# A nanobody against an FCP1 homology domain

A protein surface that mixes charged and nonpolar side chains poses two problems at once: a partner must cover the greasy atoms closely without stranding charges away from water. The surface here belonged to an FCP1 homology domain-containing protein from an Opitutae bacterium, and the binder was a nanobody.

Target sequence: MGKLVTFDFDDTLTLPIKDAEGFWVSGGSVPNEKTIATMKEISARGHEIAIVTSRICTEGSKSRINMFVMEHELPVERDTMFTNKEWKADVLEEMGSVLHFDDDKEELERIEAKGISVVEVPHPPGPRR

Starting nanobody: DVQLQESGGGSVQAGGSLTLSCTASGLVSSIFMTGWYRQAPGKERELIATITRRGVTTYKDSVQGRFIITRDNTGDNTKSTVTLQMNRLKPEDTAVYYCNTLVLGRPGSTWGQGTRVTVSS

Numbering is sequential along each chain and follows no antibody scheme. All structures and binding changes were predicted by a computational model, and none was observed. Each design was compared with the working design, the best so far, beginning with a starting nanobody that had no reliable pose.

## Methionine in place of Phe32

Methionine in place of Phe32, in CDR1, was predicted to reduce affinity and was dropped. Neither version docked convincingly, so no contact explained the difference.

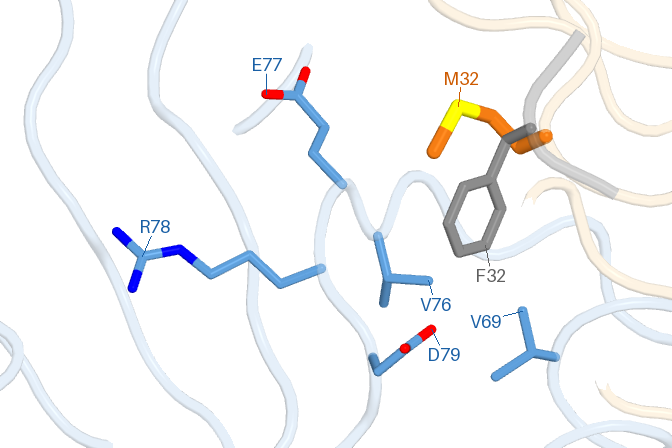
Methionine in place of Phe32 near target Val69 and Val76 to Asp79, with the old side chain gray, the new one orange and target residues blue. Dashes in these pictures mark polar contacts in a single prediction; the text follows the consensus of the predictions, so the two can differ.

## Isoleucine in place of Asn100

With isoleucine in place of Asn100, in CDR3, predicted binding was better, and this became the working design. A credible pose emerged, with Ile100 against target Met70. A hydrocarbon probably suited methionine's nonpolar side chain better than an amide did.

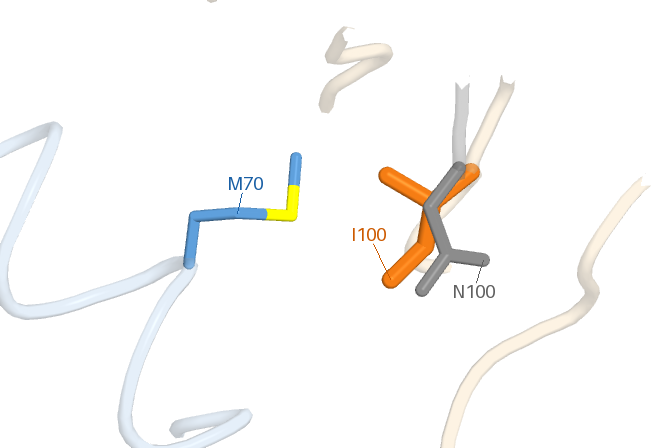
Isoleucine in place of Asn100, with target Met70.

## Isoleucine in place of Thr58

Per the model, isoleucine in place of Thr58, in CDR2, greatly impaired recognition, and it was discarded. Threonine had rested against target Ser63 and Asn66, whereas the variant had no dependable pose. These polar neighbors may have favored a small, hydroxyl-bearing partner.

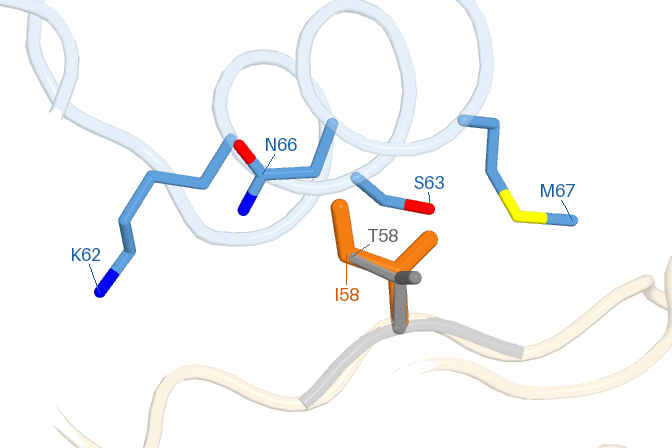
Isoleucine in place of Thr58, laid onto the earlier pose, with target Lys62, Ser63, Asn66 and Met67.

## Phenylalanine in place of Leu102

Phenylalanine in place of Leu102, in CDR3, was predicted to be strongly affinity-reducing. Leucine had packed against target Val69, Met70 and Glu73, and it stayed. The ring, perhaps too bulky for that space, left the pose uncertain.

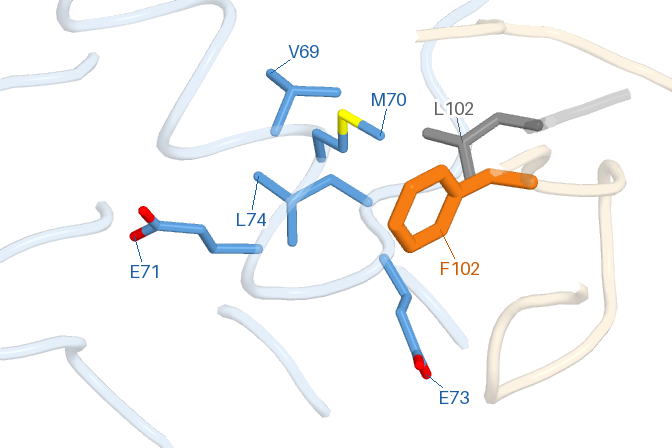
Phenylalanine in place of Leu102, with target Val69, Met70, Glu71, Glu73 and Leu74.

## Tyrosine in place of Thr58, phenylalanine in place of Tyr59

With tyrosine in place of Thr58 and phenylalanine in place of Tyr59, predicted binding was far worse, and neither was kept. Thr58 had lain against target Ser63 and Asn66, while Tyr59 only grazed Ser63 and Met67. The pose became unreliable, but neither CDR2 mutation could be blamed individually.

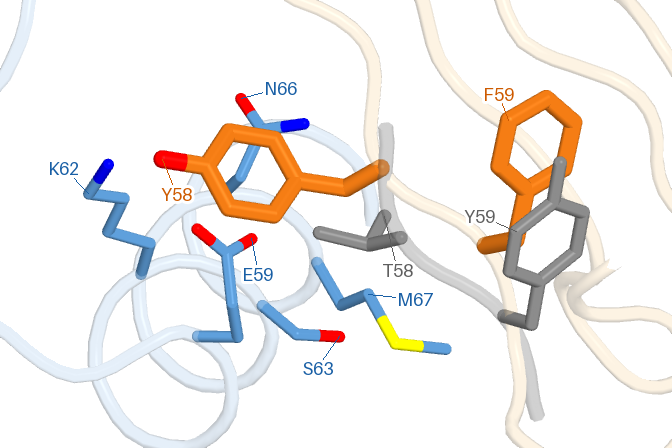
Tyrosine in place of Thr58 and phenylalanine in place of Tyr59, with target Glu59, Lys62, Ser63, Asn66 and Met67.

## Glutamine in place of Leu102

In the model, glutamine in place of Leu102 severely impaired recognition and was rejected. Leucine's packing on target Val69, Met70 and Glu73 gave way to an unsettled pose. An amide was probably a poor cover for this largely nonpolar patch.

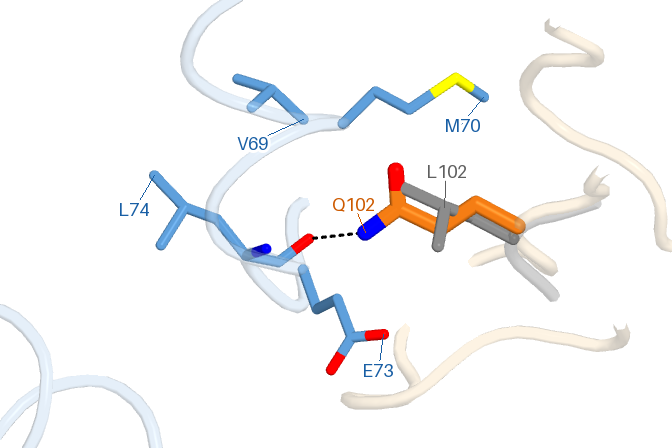
Glutamine in place of Leu102, with target Val69, Met70, Glu73 and Leu74.

## Isoleucine in place of Leu104

Isoleucine in place of Leu104, in CDR3, was predicted to enhance affinity and joined the working design. Both isomers lay against target Glu77, so the contacts did not explain the gain. Branching nearer the backbone may have steadied the loop.

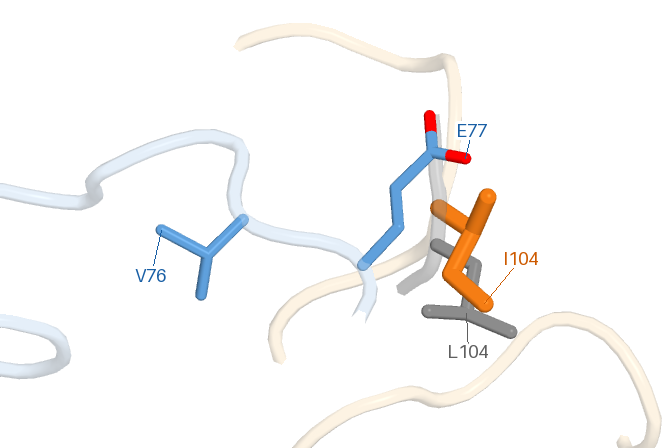
Isoleucine in place of Leu104, with target Val76 and Glu77.

## Arginine in place of Phe32, valine in place of Thr58

With arginine in place of Phe32 and valine in place of Thr58, computed binding was far worse, and the pair was dropped. Phe32 had covered target Val76, Glu77 and Arg78, and Thr58 had met Ser63 and Asn66. No trustworthy pose remained. The lost ring, the added charge or the missing hydroxyl could each have contributed.

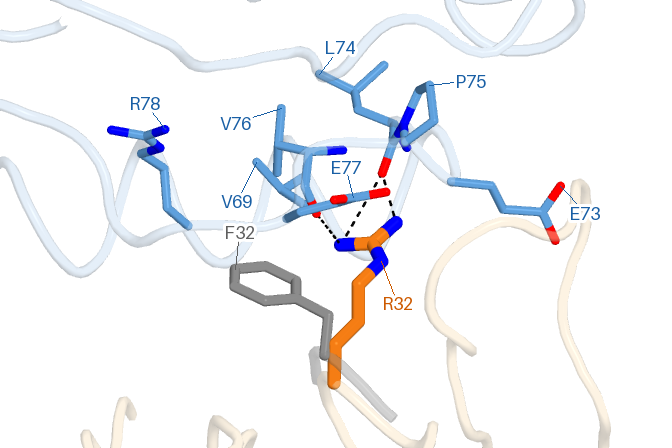
Arginine in place of Phe32, with target Val69 and Glu73 to Arg78.

## Aspartate in place of Arg54, tyrosine in place of Val56

Per the model, aspartate in place of Arg54 together with tyrosine in place of Val56 probably enhanced recognition, and both CDR2 mutations entered the working design. Valine had only brushed target Lys62, Asn66 and Asp79. Tyrosine packed against Glu59 and Lys62 and hydrogen-bonded to Glu59, a plausible benefit of its longer reach.

Arg54 had rested on target Asp79, where Asp54 now brought like charges close. Binder Thr52 lost its hydrogen bond to Asp79, and Thr58 traded target Asn66 for Met67. This design alone could not apportion the credit.

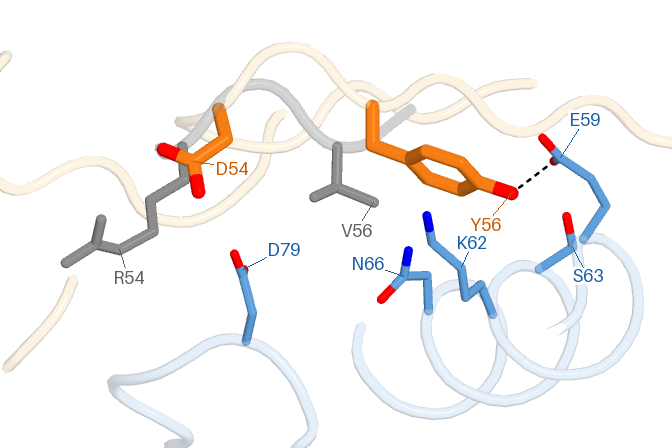
Aspartate in place of Arg54 and tyrosine in place of Val56, with target Glu59, Lys62, Ser63, Asn66 and Asp79.

## Arginine in place of Asp54

Arginine in place of Asp54 was predicted to reduce affinity sharply, so aspartate stayed. The reversion replaced the like-charge pairing with a salt bridge to target Asp79, and binder Gly105 gained a backbone hydrogen bond to target Ser43. However, binder Phe32 lost its packing on Glu77, and binder Ser109 its backbone hydrogen bond to Glu73. The attractive ion pair apparently came at a cost to the wider fit.

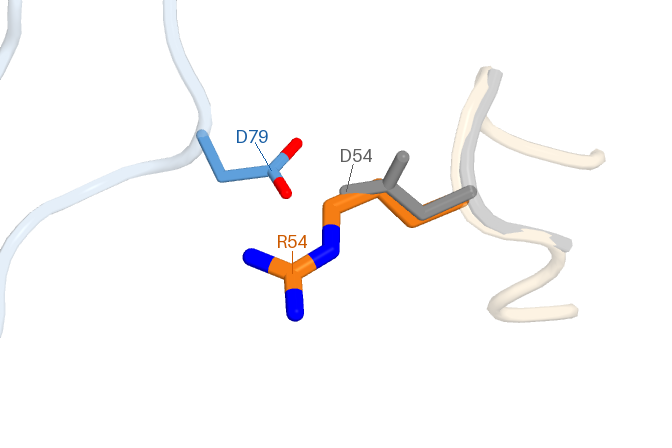
Arginine in place of Asp54, with target Asp79.

## Methionine in place of Phe32

With methionine in place of Phe32, now in the current working design, predicted binding was essentially unaffected, and phenylalanine was retained. Methionine kept target Glu77 and Arg78 while exchanging Val76 for Asp79. A flexible nonpolar chain seemed an adequate substitute here, although it had not been in the starting nanobody.

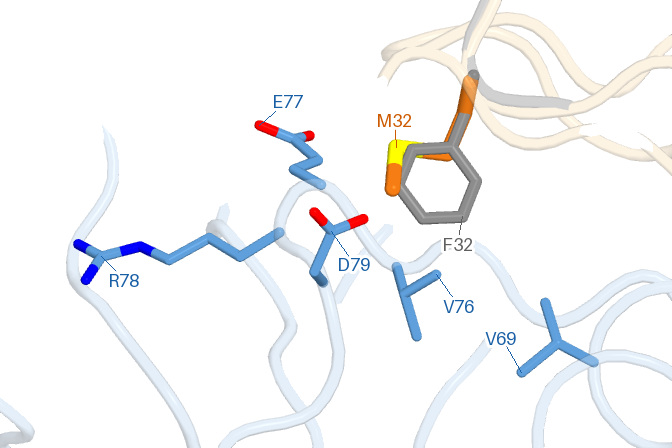
Methionine in place of Phe32, with target Val69 and Val76 to Asp79.

## Isoleucine in place of Leu102

According to the model, isoleucine in place of Leu102 greatly impaired recognition, and it was set aside. It still met target Val69 and Met70 but no longer Glu73. Binder Met33 also lost Val69, and Ser109 its backbone hydrogen bond to Glu73. Since the isomers share size and nonpolar character, shape was the likely cause.

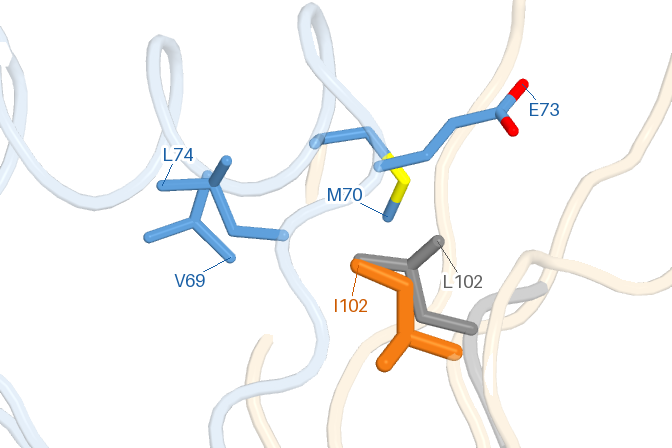
Isoleucine in place of Leu102, with target Val69, Met70, Glu73 and Leu74.

## Leucine in place of Gly108

Leucine in place of Gly108, in CDR3, was predicted to be strongly affinity-reducing and was discarded. Glycine had skimmed target Glu73, while leucine made no lasting contact. So small a change hardly explained the loss, though the loop may have needed glycine's backbone freedom.

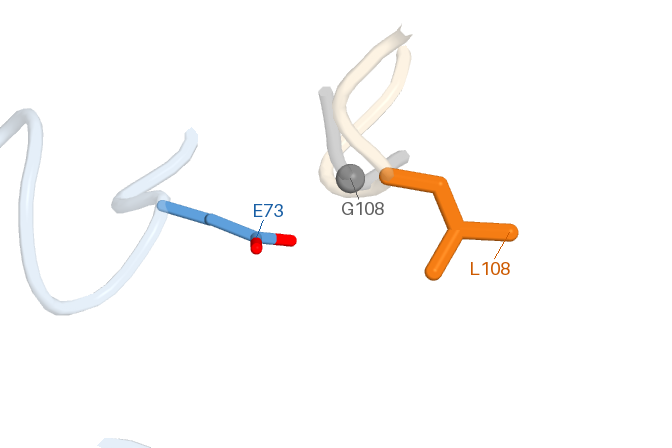
Leucine in place of Gly108, with target Glu73.

## Proline in place of Leu102

With proline in place of Leu102, predicted binding was far worse, and leucine remained. Proline kept target Met70 but lost Val69 and Glu73. Binder Phe32 newly reached target Asp79, Ile104 reached Pro75, and the Gly105 backbone hydrogen-bonded to Ser43. These gains apparently could not replace leucine's fit.

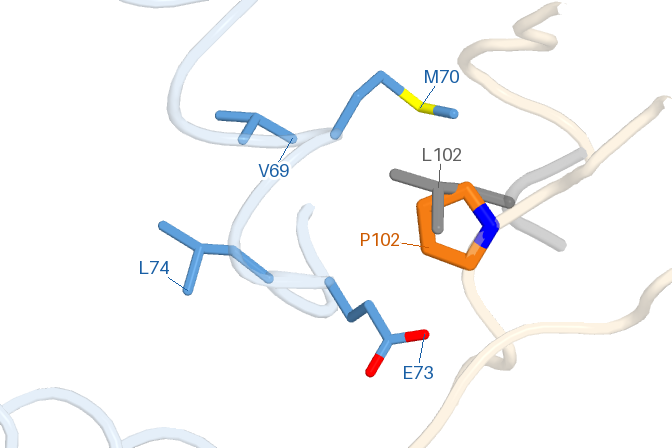
Proline in place of Leu102, with target Val69, Met70, Glu73 and Leu74.

## Leucine in place of Asp54

Per the model, leucine in place of Asp54 severely impaired recognition, and it was rejected. Leucine packed on target Asp79 without charge repulsion, yet binder Ser109 again lost its backbone hydrogen bond to Glu73. Local contacts did not explain why aspartate outperformed both leucine and arginine.

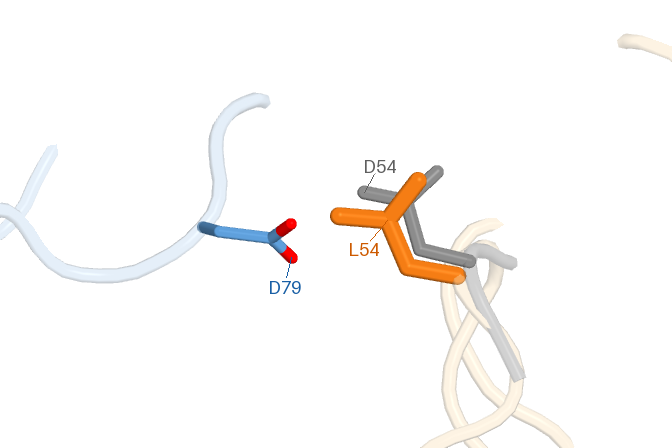
Leucine in place of Asp54, with target Asp79.

## Glutamate in place of Tyr56

Glutamate in place of Tyr56 was predicted to reduce affinity and was not kept. It formed a salt bridge with target Lys62 and a hydrogen bond to Asn66, but gave up Glu59 and approached the like-charged Asp79. Binder Thr58 shifted from Met67 back to Asn66. The new polar bonds seemingly did not repay these costs.

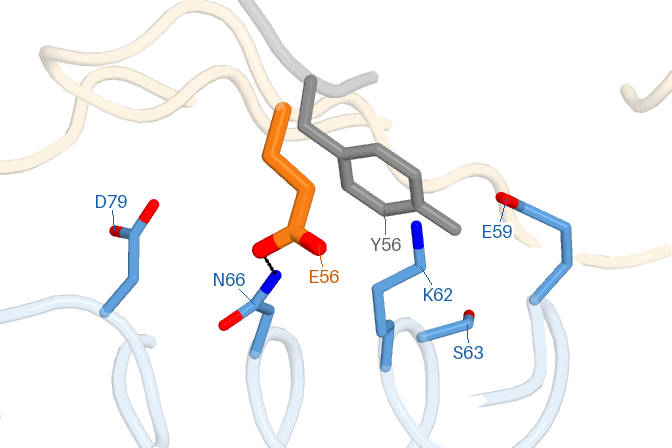
Glutamate in place of Tyr56, with target Glu59, Lys62, Ser63, Asn66 and Asp79.

## Lysine in place of Tyr56

With lysine in place of Tyr56, computed binding was far worse, so tyrosine stayed. Lysine lost target Glu59 and only grazed Lys62 and Asp79, while binder Ser109 lost its backbone hydrogen bond to Glu73. Neither charge matched tyrosine, suggesting that a neutral ring with a hydroxyl better suited this mixed-charge spot.

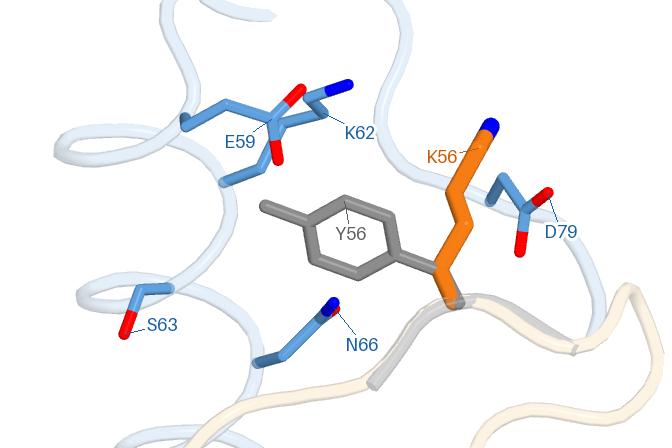
Lysine in place of Tyr56, with target Glu59, Lys62, Ser63, Asn66 and Asp79.

## What the target favored

The best design carried Asp54, Tyr56, Ile100 and Ile104. It had a confidently modelled interface and was predicted to bind far better than the starting nanobody.

Final nanobody: DVQLQESGGGSVQAGGSLTLSCTASGLVSSIFMTGWYRQAPGKERELIATITRDGYTTYKDSVQGRFIITRDNTGDNTKSTVTLQMNRLKPEDTAVYYCITLVIGRPGSTWGQGTRVTVSS

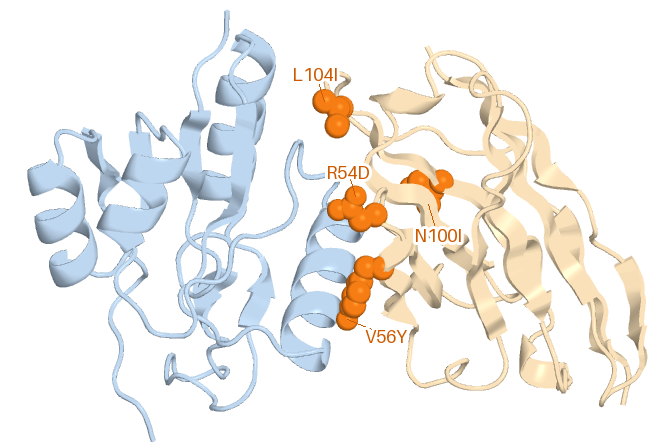
The final complex, with the target pale blue, the binder pale orange and the mutated side chains as orange spheres.

The predictions favored nonpolar cover for the target helix bearing Met70, supplied by binder Met33, framework Leu47, Thr50, Ile100 and Leu102. Position 102 preferred leucine to every aromatic, polar or differently shaped replacement tried. Along the adjoining target loop, they favored isoleucine at binder position 104 against Glu77, and phenylalanine at 32, with methionine tolerated in the improved design.

In CDR2, the model preferred small, polar Thr58 beside target Ser63, Tyr56 against Glu59 and Lys62, and Asp54 despite nearby Asp79. Loss of the backbone hydrogen bond from binder Ser109 to target Glu73 accompanied several large predicted declines. The predictions argued against replacing Gly108 with a bulky residue, enlarging Thr58, placing a charge at 56, or pursuing a salt bridge at the expense of the surrounding fit.